# Mutating a minibinder against a VanW family protein

The starting design is a 64-residue minibinder with three helices, which sits against a helix near the N-terminus of its target, a VanW family protein from Cyanophyceae. All structures and outcomes described here come from computation, and none has been measured by experiment.

Target sequence: MKNLLPPRLRLYIKICLRKLIDTVTGRSARFVSYSKHRVERGASFNPQIVMTQPIYINEFSANKIYNLKLATQQIENLTIQPGQIFSFWHLVGNPNQSRGYVIGRTLVQNELKASYGGGLCQLSGLLYLLALKAGLSVLERTAHSQDIYTEQTRFAPLGSDATVVYGYKDLRLQNNLPFSICFRFQVQDQAITAMLCAAEPVLEYKIEFIHQPLPDGVRVDTLRYELNNLFFQEVTTTIYKIQSVPQKQELQPADS

Starting design: EPSPEAAEDLRKLLEALPERERFFREVLDLLPPEDRETFLAIREEYKRTGRVTPEAVRFFRELR

This is the structural model for those sequences.
Amino acid sequence: MKNLLPPRLRLYIKICLRKLIDTVTGRSARFVSYSKHRVERGASFNPQIVMTQPIYINEFSANKIYNLKLATQQIENLTIQPGQIFSFWHLVGNPNQSRGYVIGRTLVQNELKASYGGGLCQLSGLLYLLALKAGLSVLERTAHSQDIYTEQTRFAPLGSDATVVYGYKDLRLQNNLPFSICFRFQVQDQAITAMLCAAEPVLEYKIEFIHQPLPDGVRVDTLRYELNNLFFQEVTTTIYKIQSVPQKQELQPADS
Amino acid sequence: EPSPEAAEDLRKLLEALPERERFFREVLDLLPPEDRETFLAIREEYKRTGRVTPEAVRFFRELR
């Protein structure tokens, strides 16, 4: 048997290592945190880029919506000054029962499981795509290792996902714009809307996801264009593997 | 495939460990013996050469 740590101890070690690395690199000094002032509603920040994704109805969607409302409340209206870093988990925190989260579906190592905070990966994916369109710097993003959606369950382009797993996988964005921004949300019964807000106009990039088939999966190149510019930059490449088994997953995990 | 940023993060961590000896000892005590020996070897290689290897970066990102 391999030398496996108990799950709680593995998580503790991972969190401690991340915290120390963030400290010694200087990143933690740039994190937006709860101790900062919030932007009051009605401030001069206006929506500049707005995106809406469907929330498909199923037996877990009510809990997903509830978890999304809790998580968005921890993020929304916090001012992100130039050079500051948005960290998903630094703001949202451990999505456990004691913080009010409910059980939803989540995907862990390609297995559909029930866990507190299930469904938050739709929020992180939406934030990632919003950040791409706004031209923010993406410091950390992790794709799903496989394309787990069918045509009927897909709510966002392949390549736009950003998996978050507390302690293990974070979404980190840096405001490289010369002015402050914030995020706002509307979480509804069948949709979530995210807004990037600022007091200055934000240049919106066109994002394209170019698929190239592979023998055991698909390669997705993420390209970014200015709306009034013919040139593009390759932002990233993601490889999604497929299983050798012919069967496909039929249902969307709660956290995707 | 560890990124240059991940390698630089690990380098900065390893450079900071002498100032954080209590943290280092606490982590070592929590690790299984094989991982403890690997962590120590990575630290000693860094002291000797100033370099971090792709294997070391993978070890820290996959530490369980």
């Amino acid at each position: 048997m391999k030398n496996l740590l108990p799950p709680r101890l593995r998580l503790y070690i991972k969190i401690c290592l991340r915290k120390l690395i963030d400290t010694v690199t200087g990143r933690s000094a740039r994190f937006v945190s709860y101790s900062k002032h919030r932007v009051e509603r009605g401030a001069s920040f206006n929506p500049q880029i707005v995106m809406t994704q469907p929330i498909y109805i199923n037996e877990f969607s009510a809990n997903k919506i509830y978890n999304l409302k809790l998580a968005t409340q921890q993020i929304e209206n916090l001012t992100i000054q130039p050079g500051q870093i948005f960290s998903f988990w630094h703001l949202v925190g451990n999505p456990n029962q004691s913080r009010g989260y409910v059980i939803g579906r989540t995907l862990v190592q390609n297995e559909l499981k029930a866990s507190y905070g299930g469904g938050l990966c739709q929020l992180s994916g939406l934030l990632y795509l919003l950040a791409l369109k706004a031209g923010l710097s993406v410091l950390e993003r992790t794709a799903h290792s496989q394309d787990i959606y069918t045509e009927q369950t897909r709510f966002a382009p392949l390549g736009s996902d950003a998996t978050v797993v507390y302690g293990y996988k974070d979404l980190r964005l840096q405001n490289n714009l010369p002015f402050s921004i914030c995020f706002r949300f509307q979480v509804q019964d069948q949709a979530i809307t995210a807004m990037l807000c600022a007091a200055e106009p934000v240049l919106e990039y066109k994002i394209e996801f170019i698929h190239q088939p592979l023998p055991d999966g698909v390669r997705v190149d993420t390209l970014r264009y200015e709306l009034n510019n013919l040139f593009f930059q390759e932002v990233t490449t993601t490889i999604y593997k497929i299983q050798s088994v012919p069967q496909k997953q039929e249902l969307q995990p709660a956290d995707s | 495939e560890p990124s240059p940023e991940a390698a630089e993060d690990l380098r900065k961590l390893l450079e900071a460990l002498p100032e954080r000896e209590r943290f280092f000892r606490e982590v070592l005590d929590l690790l299984p013996p094989e991982d403890r020996e690997t962590f120590l070897a990575i630290r000693e290689e860094y002291k000797r050469t100033g370099r971090v290897t792709p294997e070391a970066v993978r070890f820290f990102r996959e530490l369980r």

Helix 1 of the binder runs along a largely hydrophobic face of the target helix. At one end, binder D9, K12, L13 and A16 meet the target between L20 and R27. Further along, binder F23 rests against target C16, L17 and L20, and binder L30 against target L9, Y12 and I13. P32, in the binder's next loop, reaches target N3 and L5, while the end of helix 3 forms backbone hydrogen bonds to target K14. Each step makes one mutation in the baseline, meaning the best design so far.

Step 1. V27F replaces a valine in binder helix 1 that has no consistent contact with the target. In the V27F variant, predicted recognition of the target is better, and it becomes the baseline. F27 lies against target I13 and L17, so the larger ring probably spans a gap that valine cannot. Nearby, binder F60 and R64 gain contact with target I21, while binder L13 loses it.

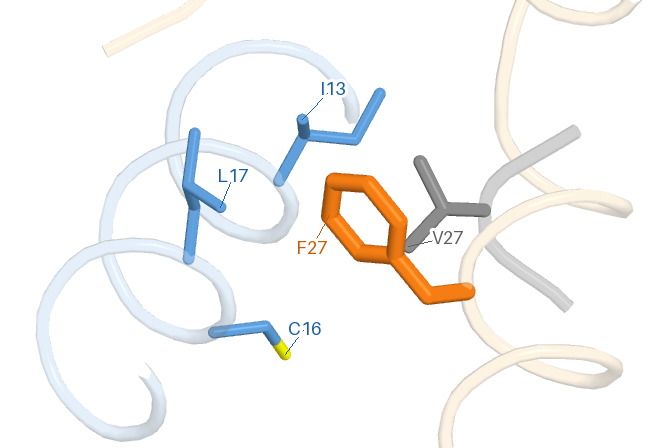
V27F is shown with the old side chain in gray, the new one in orange, and target I13, C16 and L17 in blue. Only one of the repeated predictions is pictured each time, with dashes for its possible hydrogen bonds; the discussion ignores those that don't recur across predictions.

Step 2. L31K puts lysine in the binder loop after helix 1, where leucine touches target I13. For the L31K variant, the computed strength of binding shrinks sharply, and L31 stays. The variant cannot be placed reliably on the target, so it offers no new contacts to examine. A likely cause is the cost of pulling a charged group out of water to face an isoleucine.

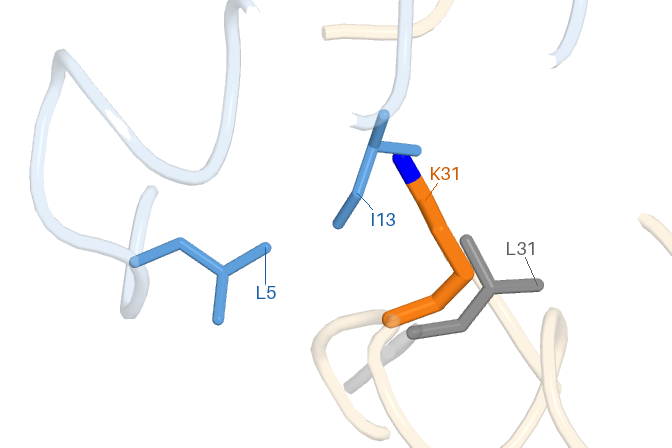
L31K is shown with target L5 and I13.

Step 3. D35Q changes an aspartate in binder helix 2 that rests against target K2. The substitution reduces predicted affinity for the target and is dropped. Q35 only grazes target K2 and N3. Although the aspartate forms no salt bridge in the model, its negative charge may attract the lysine in a way that a neutral amide cannot.

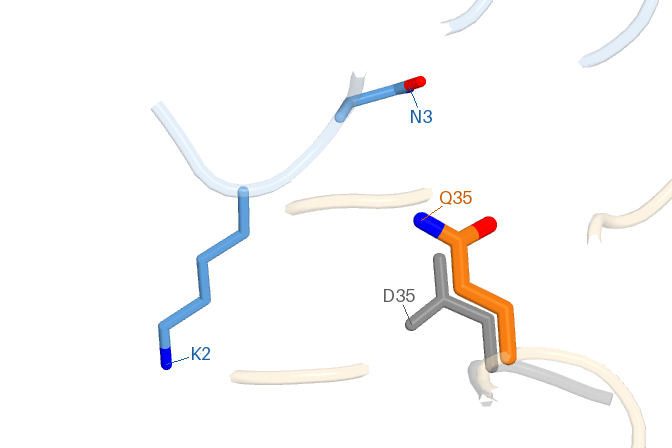
D35Q is shown with target K2 and N3.

Step 4. R64L alters the binder's C-terminal residue, which touches target L17 and I21 and makes a backbone hydrogen bond to target K14. The variant's modelled binding roughly parallels that of the baseline, so R64 is retained. L64 keeps the same contacts. This suggests that the position works through its backbone and the hydrocarbon part of its side chain, both of which leucine can supply.

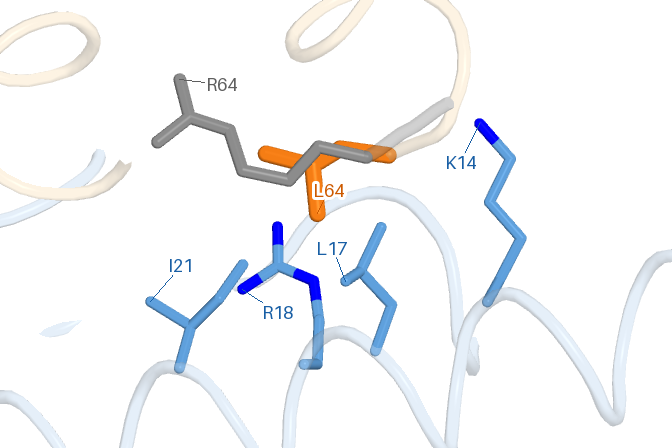
R64L is shown with target K14, L17, R18 and I21.

Step 5. D9E lengthens an aspartate in binder helix 1 that lies against target I21 and forms a salt bridge with target R27. Swapped into the baseline, the change severely impairs predicted binding and is set aside. No dependable model of the complex emerges. Since glutamate keeps the charge, geometry is the likely problem: an extra methylene may put the carboxylate out of position for the arginine.

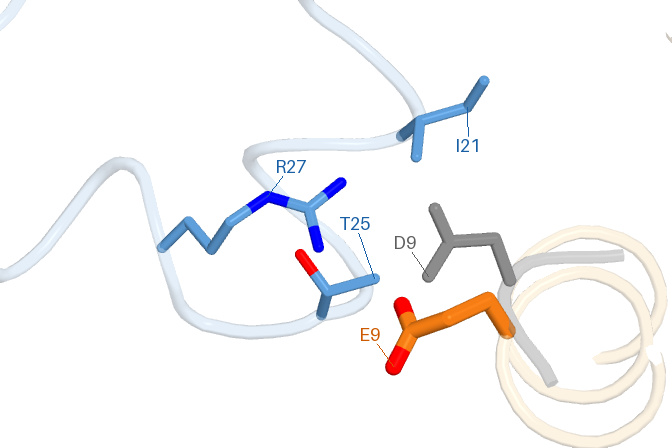
D9E is overlaid on the baseline's pose, with target I21, T25 and R27.

Step 6. L63E introduces an acid at the end of binder helix 3, where leucine contacts target L17. In the L63E variant, recognition of the target is predicted to be far poorer, and L63 stays. How the variant would sit is uncertain. Target R10 and K14 are nearby, but any attraction to them apparently fails to repay the loss of a hydrophobic contact.

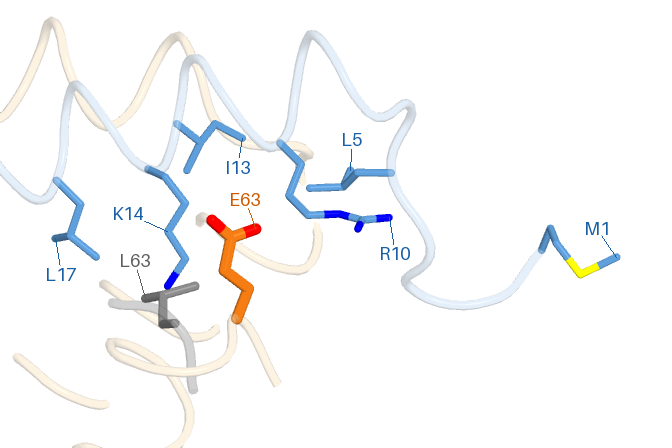
L63E is shown with target M1, L5, R10, I13, K14 and L17.

Step 7. D9N puts an amide in place of the binder aspartate that touches target I21 and pairs with target R27. For the D9N variant, the expected strength of binding shrinks greatly, so D9 remains. The model gives no trustworthy placement. Asparagine has nearly the shape of aspartate but no charge, so together with step 5 this suggests that the position needs both short reach and negative charge.

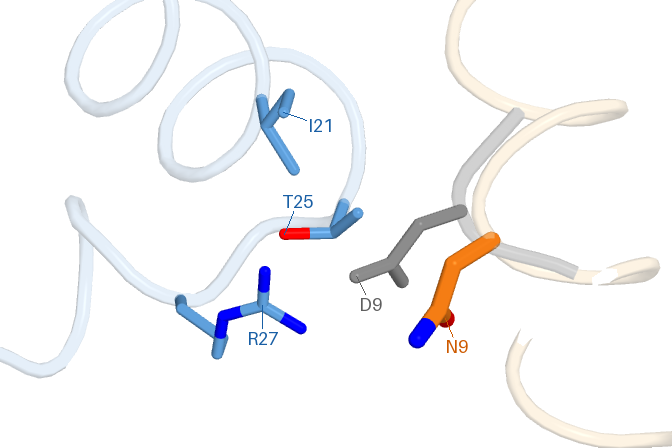
D9N is overlaid on the baseline's pose, with target I21, T25 and R27.

Step 8. F23Q exchanges an aromatic residue in binder helix 1, which in the baseline touches target L20, for a polar one. The substitution enhances predicted affinity and is carried forward alongside V27F. Q23 still touches target L20, while binder L13 gains target V24 and binder L30 gains target C16. With F27 one turn away, a second ring may crowd the interface, and the more flexible glutamine may let the helix settle.

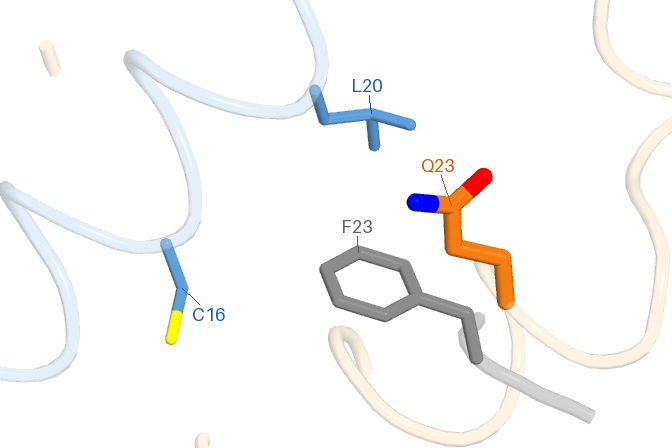
F23Q is shown with target C16 and L20.

Step 9. F27K replaces the binder ring that now lies against target I13, C16 and L17. The variant's computed binding underperforms the baseline by a wide margin, and F27 is kept. No convincing bound arrangement is found. Lysine has length but ends in a charge, so the three residues tried here suggest that this patch rewards a side chain that is both large and nonpolar.

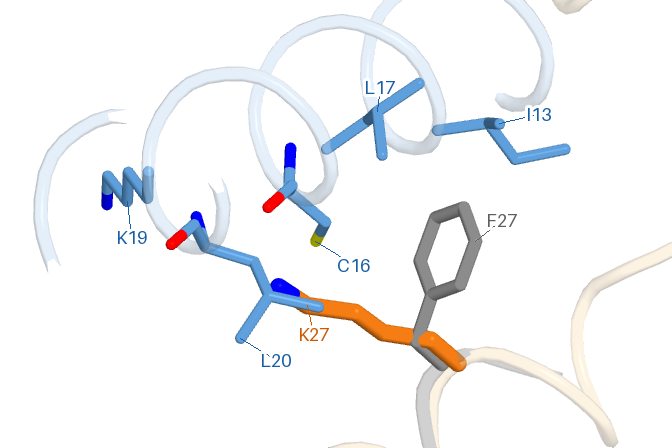
F27K is overlaid on the baseline's pose, with target I13, C16, L17, K19 and L20.

Step 10. F60A removes a ring in binder helix 3 that rests on target L17 and I21. Swapped into the baseline, the change greatly impairs modelled binding, so F60 stays. The variant's position on the target is unresolved. A methyl group is probably too small to cover these hydrophobic side chains, and losing the ring might also loosen the binder's own fold.

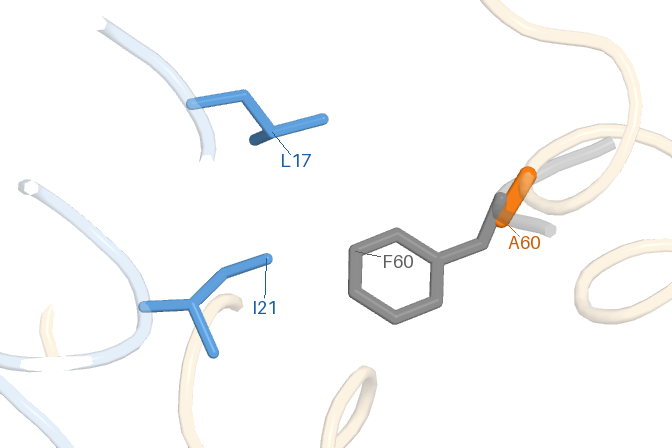
F60A is overlaid on the baseline's pose, with target L17 and I21.

Step 11. R61D reverses a charge in binder helix 3, at a residue with no lasting target contact in the baseline. In the R61D variant, predicted recognition is better, and the baseline becomes F23Q/V27F/R61D. D61 has no lasting contact either, so contacts do not explain the gain. One possibility is a longer-range electrostatic benefit, since this stretch of the target is rich in lysine and arginine.

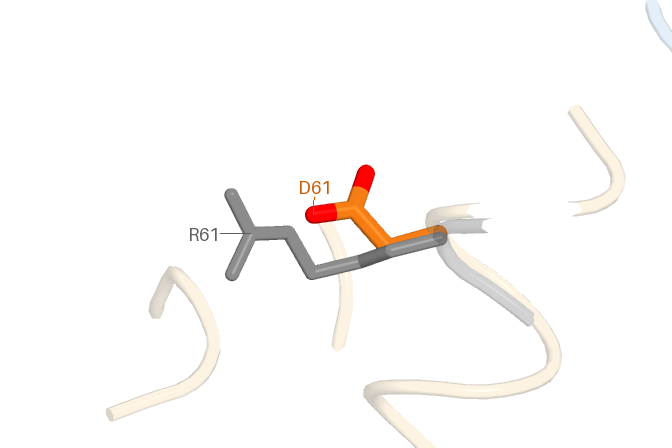
R61D is shown with no target residue close enough to draw.

Step 12. L30K changes a leucine at the end of binder helix 1 that contacts target Y12, I13 and C16. For the L30K variant, the predicted strength of binding shrinks, and L30 is retained. K30 still reaches target Y12 and C16 but loses I13. Its hydrocarbon stem seems to be only a partial substitute for the branched, uncharged leucine.

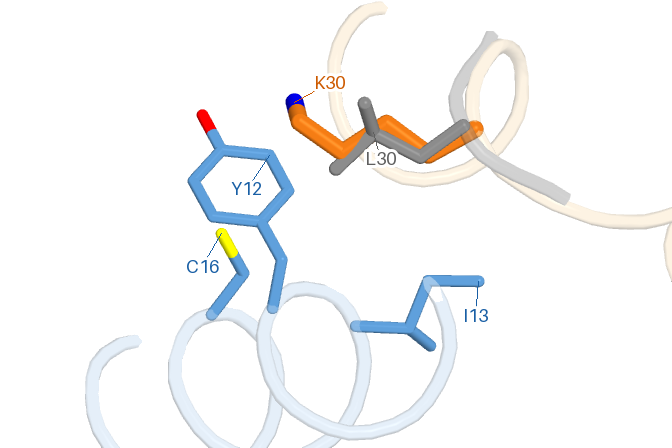
L30K is shown with target Y12, I13 and C16.

Step 13. E15K reverses a charge in binder helix 1, at a residue with no consistent target contact. The substitution is about neutral with respect to computed affinity and is not carried forward. K15 likewise does not engage the target, which probably explains the tolerance. Set beside step 11, this suggests that the location of a charge matters more than the binder's net charge.

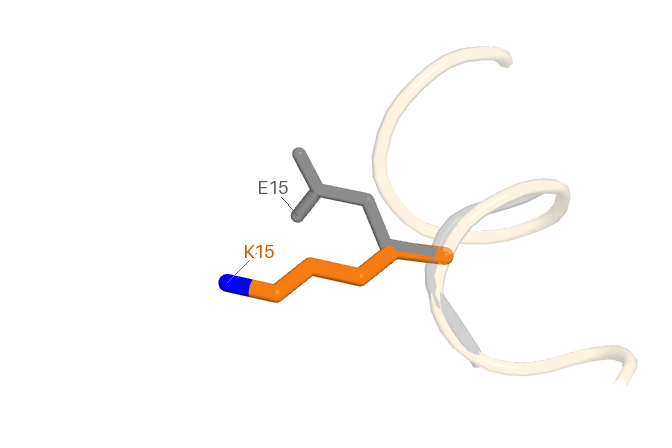
E15K is shown with no target residue close enough to draw.

Step 14. A16L enlarges an alanine in binder helix 1 that sits against target V24. The variant's predicted binding underperforms the baseline, so A16 stays. Despite its size, L16 only brushes target V24, although binder R20 gains target T23 and binder F24 gains target L20. Alanine may allow a close approach that leucine disturbs, and the added contacts evidently do not compensate.

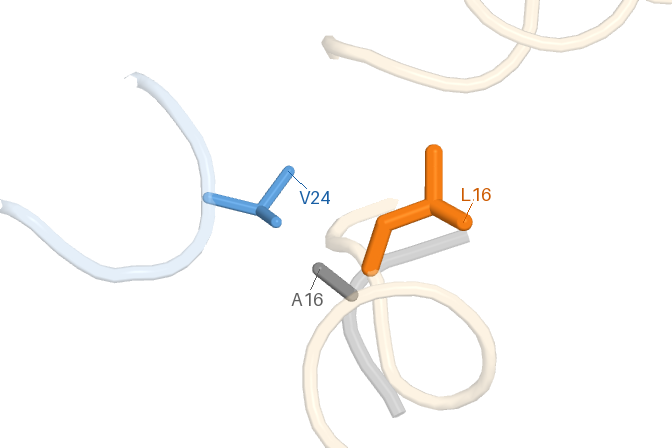
A16L is shown with target V24.

Step 15. D9N is tried again, now in the baseline carrying F23Q and R61D, where binder D9 still touches target I21 and bridges to target R27. Swapped into this baseline, the change strongly impairs predicted binding and is dropped. This time the contacts can be read: N9 stays against target I21 but has no salt bridge. That supports the inference that the charge pair is an important part of what aspartate contributes.

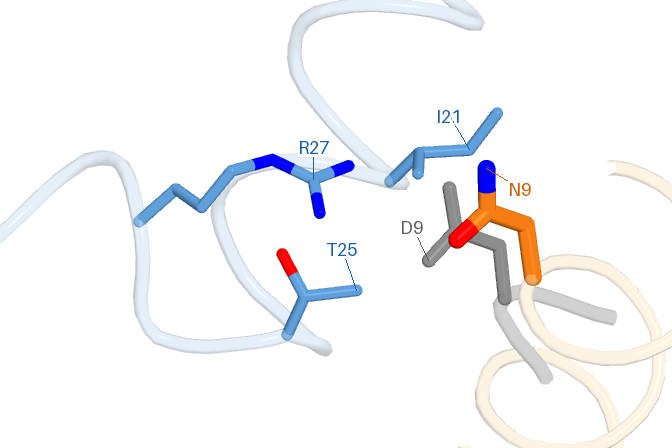
D9N is shown with target I21, T25 and R27.

The best design of the series is F23Q/V27F/R61D. It is predicted to bind far better than the starting design, and its interface is modelled with confidence.

Final design: EPSPEAAEDLRKLLEALPERERQFREFLDLLPPEDRETFLAIREEYKRTGRVTPEAVRFFDELR

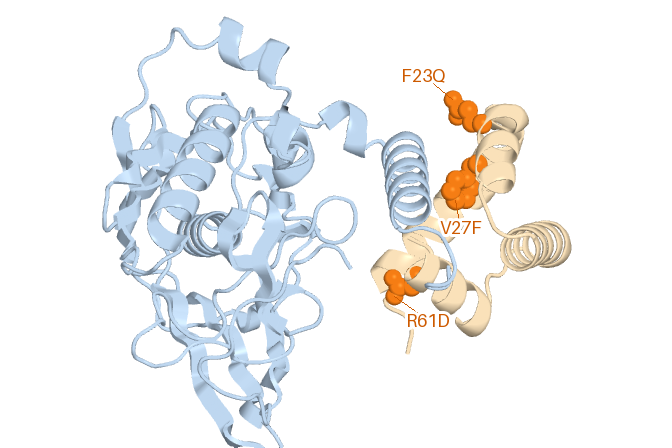
The whole final complex is shown with the target in pale blue, the binder in pale orange, and the side chains changed by F23Q/V27F/R61D as orange spheres.

The predictions favor a binder that covers the target's hydrophobic stripe of I13, C16, L17 and I21 with nonpolar side chains. Phenylalanines at binder positions 27 and 60 and leucines at 30, 31 and 63 carry this part of the interface. The charges tried at 27, 31 and 63 are very costly to predicted binding, as is trimming 60 to alanine, while lysine at 30 does less damage. Bulk is not favored everywhere: alanine beats leucine at binder position 16, opposite target V24, and with F27 present, glutamine beats phenylalanine at 23, opposite target L20.

Around that stripe, the predictions favor well-placed acids. Binder position 9 calls for aspartate to pair with target R27, and even its close relatives glutamate and asparagine are best avoided. Aspartate is also preferred to glutamine at binder position 35, beside target K2, and to arginine at 61, where no direct contact accounts for it. The backbone of binder residues 62 to 64 forms hydrogen bonds to target K14 in the final model, while binder positions 15 and 64 tolerate the alternatives tried.